Q: The target is a DUF1488 domain-containing protein from Burkholderiales, possibly one domain of it.

Target sequence: MPQPAFWHDDSGSVRFWVMVDGNAVGASVSRQTLHHRFMPGRTDDDQPLATYTAHADLLHDAVRRRVATGSIEPVMLREHDLPQPPR

Starting minibinder: MKYENEDYDPEEMTDKELVGLYKIFLEVFLRVLKKVVKAGKATKQDIKKIEYSAYHLGAIALVLIRNFKKRGQ

Modelled complex:
Amino acid sequence: MPQPAFWHDDSGSVRFWVMVDGNAVGASVSRQTLHHRFMPGRTDDDQPLATYTAHADLLHDAVRRRVATGSIEPVMLREHDLPQPPR
Amino acid sequence: MKYENEDYDPEEMTDKELVGLYKIFLEVFLRVLKKVVKAGKATKQDIKKIEYSAYHLGAIALVLIRNFKKRGQ
């Protein structure tokens, strides 16, 4: 069973794992990427683990797409890996 | 280049963030290395993970060393 997601303080990112074809793939997404993509225009109440949890399906899909195109663990998601939310 | 930094830009990161990334690559490196040693064999994917993480461990260390030298002026 993969490890639950957690806030990785040193890197300033949420560390998480995605099952891809029966294998756990380690990944991360920075606080800044979560904030810019999912909470634009806000500078307070930054809760990156909560933001991750609210968008986990989208983040996991992004990891799967990265693996499908050849990325190797650890997969570090960038803003460009994530679709912009609709208005 | 085979291991270019597409996922992060070390020139735009703090030393703390670089150490944090180093720890992430180190976790992958050590976990896969321990698996291979215990099993006595490595898959092609195991080798790719070891090579990828080892490259970035070295690259990050060199950036940190350069940054430390700049601060020591």
């Amino acid at each position: 069973m993969p490890q639950p997601a957690f806030w990785h303080d040193d890197s300033g990112s949420v560390r998480f794992w995605v099952m891809v074809d029966g294998n756990a793939v380690g990944a991360s997404v920075s606080r800044q990427t979560l904030h810019h993509r999912f909470m634009p225009g806000r500078t307070d109440d930054d809760q990156p683990l909560a933001t991750y949890t609210a968008h986990a399906d989208l983040l996991h899909d992004a990891v799967r797409r990265r693996v499908a195109t050849g990325s190797i663990e650890p997969v570090m998601l960038r803003e460009h890996d994530l679709p912009q939310p609709p208005r | 280049m085979k291991y270019e930094n597409e996922d992060y830009d070390p020139e735009e990161m703090t030393d703390k963030e670089l150490v944090g990334l180093y720890k992430i690559f180190l976790e992958v490196f050590l976990r896969v290395l321990k698996k291979v040693v215990k099993a006595g064999k490595a898959t092609k994917q195991d080798i790719k993970k070891i090579e990828y993480s080892a490259y970035h461990l070295g690259a990050i260390a060199l950036v940190l060393i350069r940054n430390f030298k700049k601060r020591g002026q």

All structures and binding outcomes here are computed, not measured.

What happens when the binder's Ile24 goes to Phe?

A: The design ranks worse than the start, which remains the baseline. Ile24, in helix 1, rests against the target's His8, Arg15 and Pro74. Phe leaves His8 and reaches the target's Gly26 and Ala27, while the binder's Glu27 loses its salt bridge to Arg15. The ring may be too bulky to fit without disturbing its neighbours.

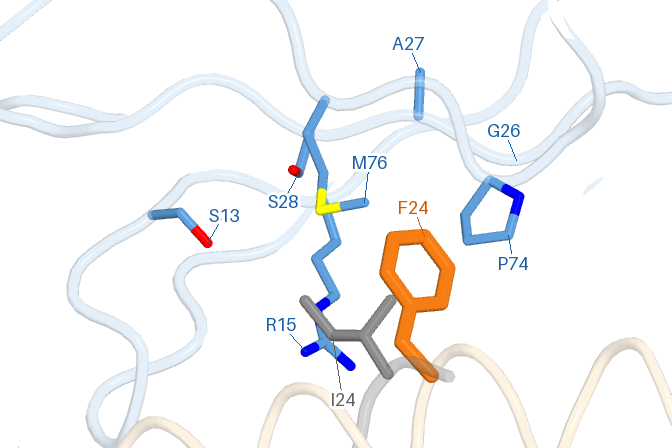
Ile24 to Phe, with the old side chain gray, the new one orange and target residues, including Arg15, Gly26, Ala27 and Pro74, blue. In every panel, a dashed line is a polar contact in that particular model; the discussion ignores those that don't recur across predictions.

Q: What about Phe25 to Ile, next door?

A: The predicted effect is strongly negative. Phe25 lies against the target's Pro74 and Met76, which Ile only grazes, and the binder's Tyr52 loses contact with the target's Glu73 and Pro74. A shorter, branched side chain apparently cannot cover this hydrophobic patch.

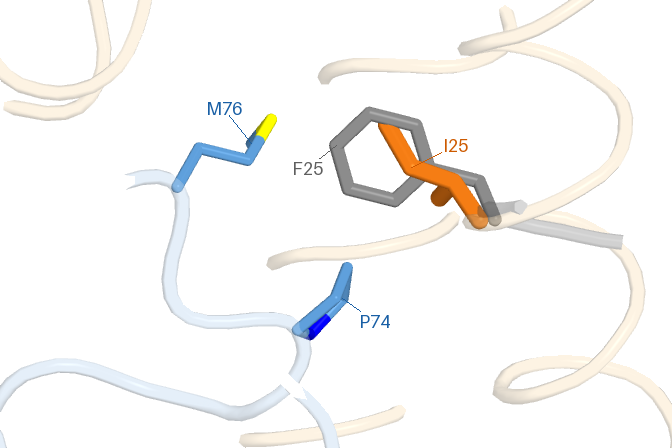
Phe25 to Ile beside the target's Pro74 and Met76.

Q: How do Asp7 to Tyr and Gly20 to Lys fare together?

A: They rank far worse than the baseline. Asp7, in a binder loop, forms a salt bridge with the target's Arg66 and touches its Met76. Gly20, in helix 1, skims the target's His8, Asp10 and Ser11. The new design cannot be placed reliably on the target, so its contacts are unknown, and this pair alone cannot show which substitution is responsible.

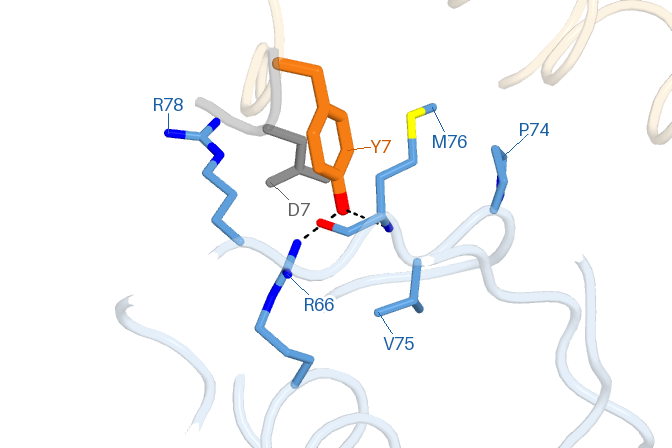
Asp7 to Tyr, with target residues including Arg66, Met76 and Arg78.

Q: And Phe25 to Met?

A: It underperforms in silico. Met still reaches the target's Pro74 and Met76, which may be why it costs less than Ile. A flexible chain probably covers that surface less well than a flat aromatic ring.

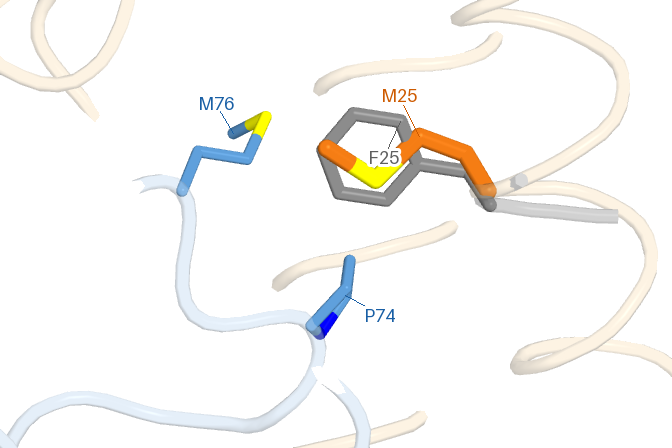
Phe25 to Met beside the target's Pro74 and Met76.

Q: What comes of Gly20 to Ala with Lys23 to Arg?

A: The calculation strongly disfavors the pair. In helix 1, Arg23 keeps the salt bridge that Lys made with the target's Asp10. Ala20 presses on the target's Asp10 and Ser11, while the binder's Lys16 loses its contacts with the target's Asp9 and Asp10. The added methyl may crowd a close approach, though Arg could also contribute.

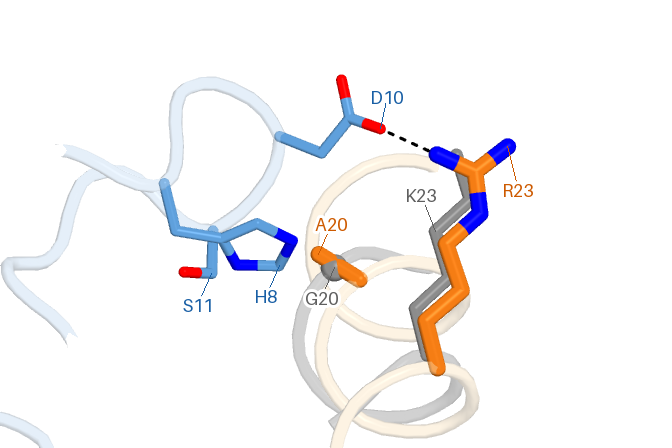
Gly20 to Ala and Lys23 to Arg near the target's His8, Asp10 and Ser11.

Q: How about Ile24 to Trp with Val28 to Arg?

A: This design ranks far worse. In the baseline, both helix 1 residues touch the target's Pro74, and Val28 also meets its Glu73. No dependable bound arrangement emerges with the larger side chains. Crowding is plausible, but there are no new contacts to confirm it.

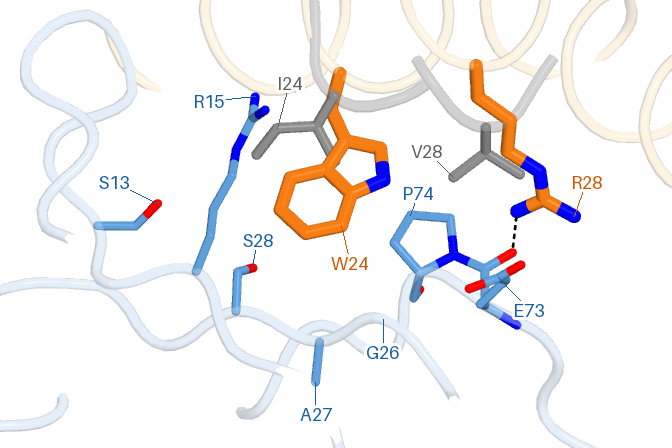
Ile24 to Trp and Val28 to Arg, with target residues including Arg15, Glu73 and Pro74.

Q: What do Ile24 to Leu and Tyr55 to Phe do?

A: Their predicted effect is negative. Leu keeps the target's His8 and Arg15 but loses Pro74, and the binder's Tyr52 comes away from the target's Glu73 and Pro74. Position 55, in helix 2, has no lasting contact either way. That points tentatively to the shape of Leu, although the substitutions are not separated.

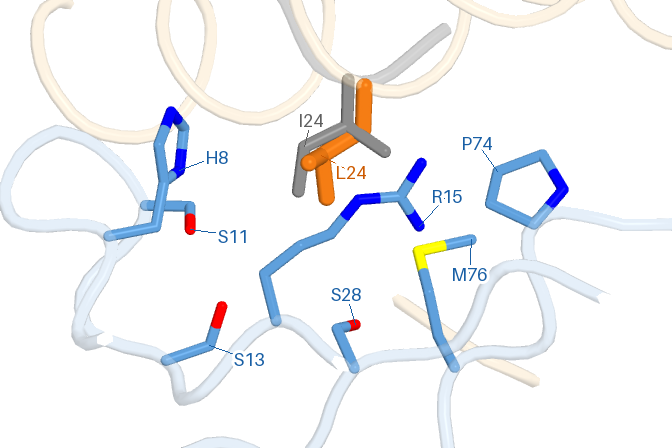
Ile24 to Leu, with target residues including His8, Arg15 and Pro74.

Q: And Ile24 to Ala?

A: It ranks about level with the baseline, which stays unchanged. Ala touches the target's Arg15 but gives up His8 and Pro74, so those Ile contacts seem dispensable. The binder's Asp7 gains a hydrogen bond to the backbone of the target's Met76, which may compensate. The position appears to tolerate a smaller side chain more readily than a larger one.

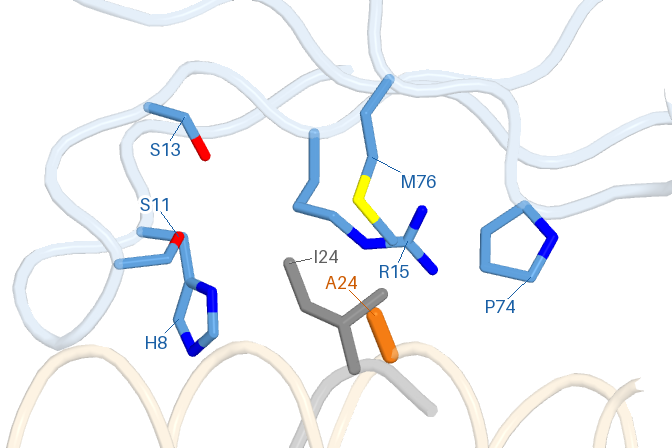
Ile24 to Ala, with target residues including His8, Arg15 and Pro74.

Q: What does Gly20 to Lys do alone?

A: It underperforms badly in silico. Gly sits just within reach of the target's His8, Asp10 and Ser11, and with Lys the complex has no trustworthy placement. This substitution is therefore damaging even without Asp7 to Tyr. Together with the design containing Ala20, it suggests there is little room for a side chain here.

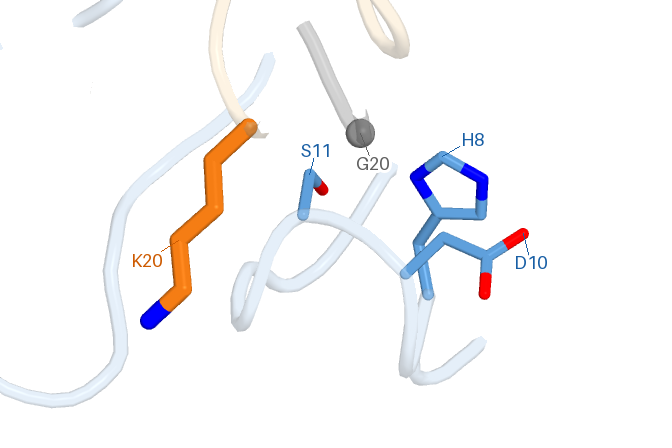
Gly20 to Lys near the target's His8, Asp10 and Ser11.

Q: How does Lys48 to Glu with His56 to Asn compare?

A: It ranks better and becomes the baseline. Both positions are in helix 2. Glu48 touches the target's Ile72 as Lys did, and neither His56 nor Asn56 engages the target consistently. The contacts do not explain the gain, and neither substitution can be credited alone.

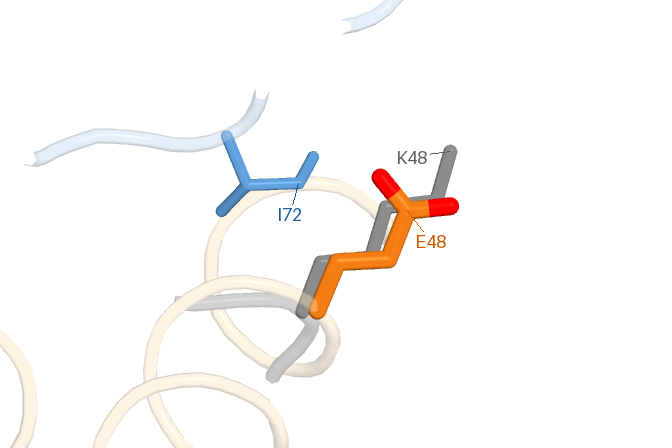
Lys48 to Glu beside the target's Ile72.

Q: On that baseline, what about Lys23 to Glu?

A: The calculation favors it, and it is carried forward. Lys formed a salt bridge with the target's Asp10. Glu stays against Asp10 despite the like charge, and now touches and hydrogen bonds to the target's His8. The target's Met76 gains a backbone hydrogen bond with the binder's Asp7 and contact with its Ile24, while the binder's Glu48 leaves the target's Ile72. The new interactions seem to outweigh the lost charge pair.

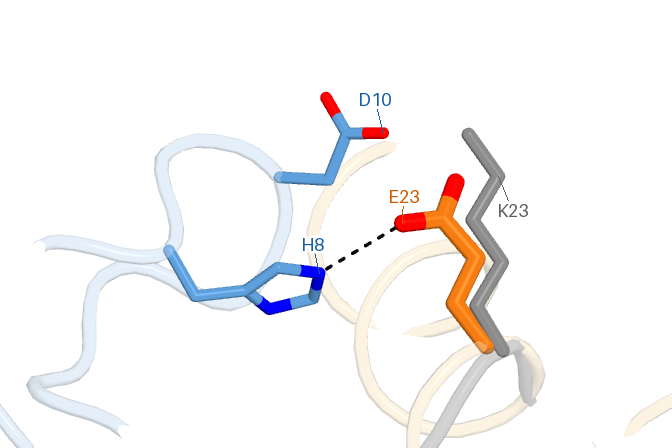
Lys23 to Glu beside the target's His8 and Asp10.

Q: What follows from Glu17 to Gln with Ile24 to Asn?

A: The design ranks worse than the baseline. Position 17, in helix 1, only brushes the target in either form. Asn24 hydrogen bonds to the target's His8 and Arg15 but loses Ile's packing against His8 and Met76. Those bonds may not repay the cost of burying a polar amide, though an effect of Gln17 cannot be excluded.

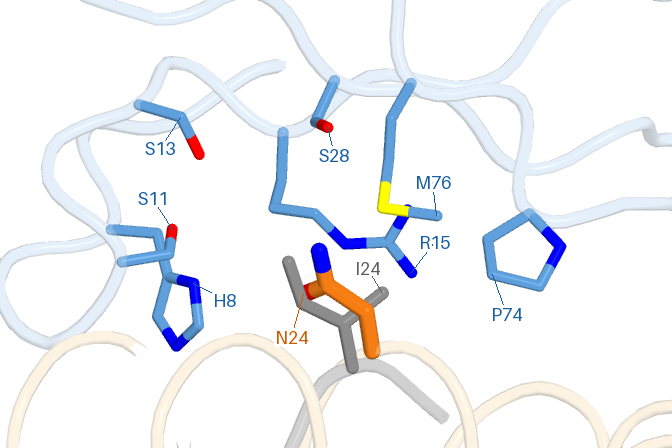
Ile24 to Asn, with target residues including His8, Arg15, Pro74 and Met76.

Q: And Lys49 to Phe?

A: The predicted effect is negative. Lys49, in helix 2, lies along the target's Ile72 and forms a salt bridge with its Glu73. Phe preserves the Ile72 contact but cannot pair with the acid, and the binder's Tyr52 loses Glu73 too. The positive charge probably matters here.

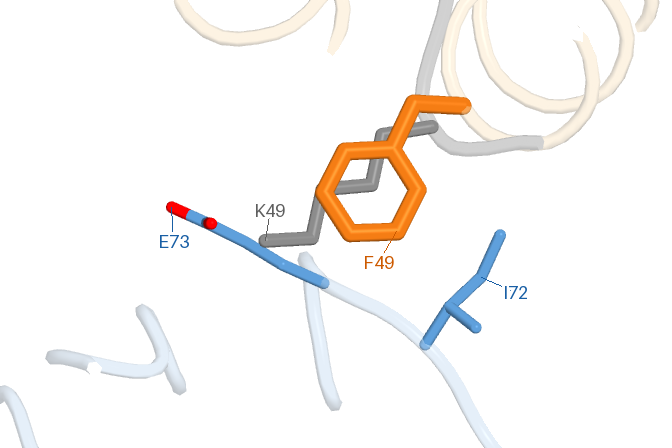
Lys49 to Phe beside the target's Ile72 and Glu73.

Q: How do Asp7 to Leu and Lys16 to Gly fare?

A: They underperform in silico by a wide margin. In this baseline, Asp7 forms salt bridges with the target's Arg66 and Arg78 and a hydrogen bond to its Met76 backbone, whereas Leu merely leans on Met76. Gly16, in helix 1, gives up Lys's salt bridge with the target's Asp9 and hardly reaches Asp10. Losing polar anchors at both sites likely explains the drop, in unknown shares.

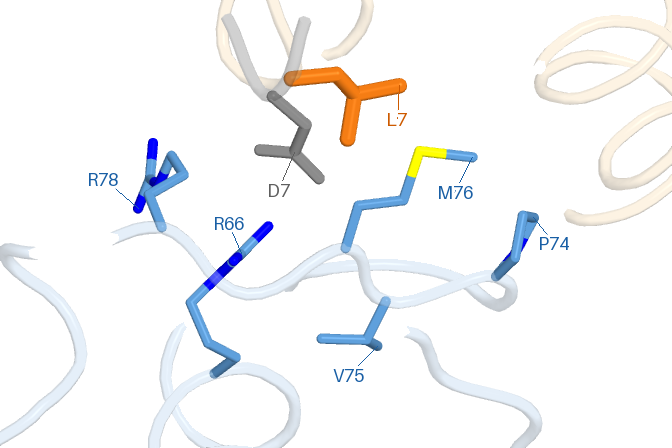
Asp7 to Leu, with target residues including Arg66, Met76 and Arg78.

Q: What about Asn5 to Ser with Glu27 to Asp?

A: This design outperforms the baseline in silico and replaces it. Position 5, in a loop, makes no persistent target contact before or after. Asp27, in helix 1, keeps the salt bridge with the target's Arg15 and, unlike Glu, is not close to its Glu73. Reduced repulsion is a plausible reason, though Ser5 may contribute. The gain comes despite the binder's Asp7 losing its bridge to the target's Arg78.

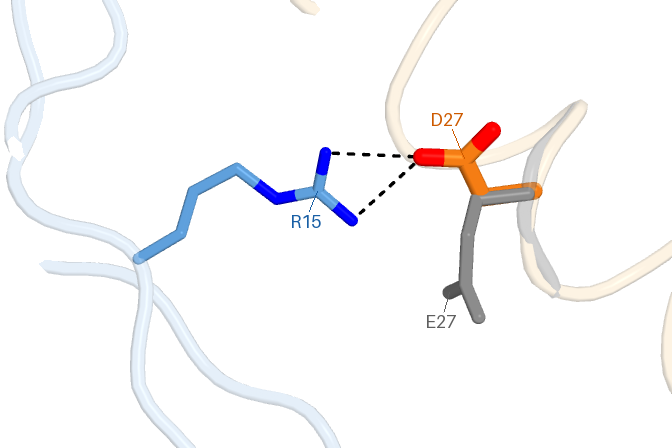
Glu27 to Asp beside the target's Arg15.

Q: And Pro10 to Ala with Lys70 to Glu?

A: The predicted effect is about neutral, so neither is kept. The binder's position 10, in a loop, and position 70, in helix 2, have no stable contact with the target in either design, which fits the outcome.

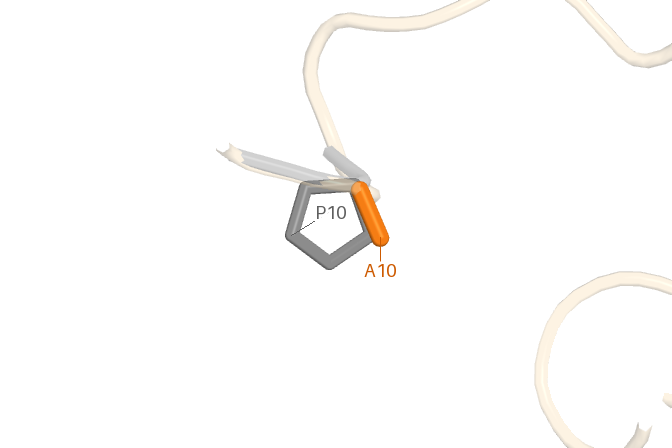
Pro10 to Ala, with no target residue near enough to be drawn.

Q: Which design is best overall?

A: The one carrying Asn5 to Ser, Lys23 to Glu, Glu27 to Asp, Lys48 to Glu and His56 to Asn. It ranks far better than the start, and its interface is predicted with confidence.

Final sequence: MKYESEDYDPEEMTDKELVGLYEIFLDVFLRVLKKVVKAGKATKQDIEKIEYSAYNLGAIALVLIRNFKKRGQ

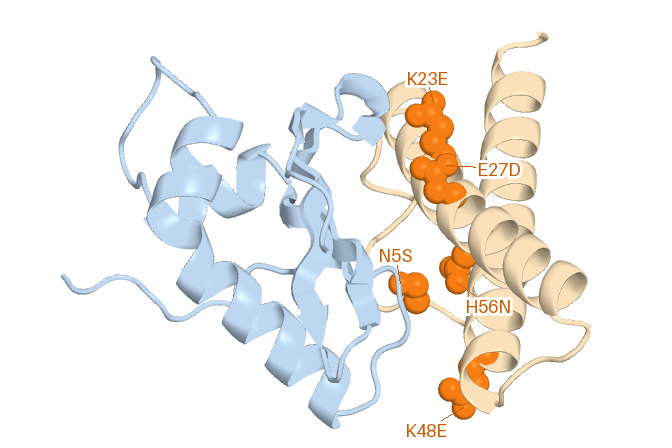
The whole final complex, with the target pale blue, the binder pale orange and the side chains that differ from the start as orange spheres.

Q: What does this target want from a binder?

A: The predictions favor hydrophobic cover over the target's Ile72, Pro74 and Met76, supplied by the binder's Leu21, Ile24, Phe25, Val28 and Tyr52. Position 25 does best with its aromatic ring, while position 24 accepts Ile or the smaller Ala.

Around that patch, they favor well-placed polar partners: the binder's Asp7 for the target's Arg66 and Met76 backbone, Lys16 for the target's Asp9, and Glu23 for its His8. The binder's short Asp27 pairs with the target's Arg15 while staying clear of Glu73, which is met by the binder's Arg31 and Lys49. Support for Asp7, Lys16, Asp27 and Val28 comes from paired substitutions, and for Leu21, Arg31 and Tyr52 from modelled contacts alone.

On the binder, the predictions favor keeping Gly20 and avoiding large rings at 24, Ile or Met at 25, and a hydrophobic replacement for Lys49. Less certainly, they also disfavor Leu or Asn at 24.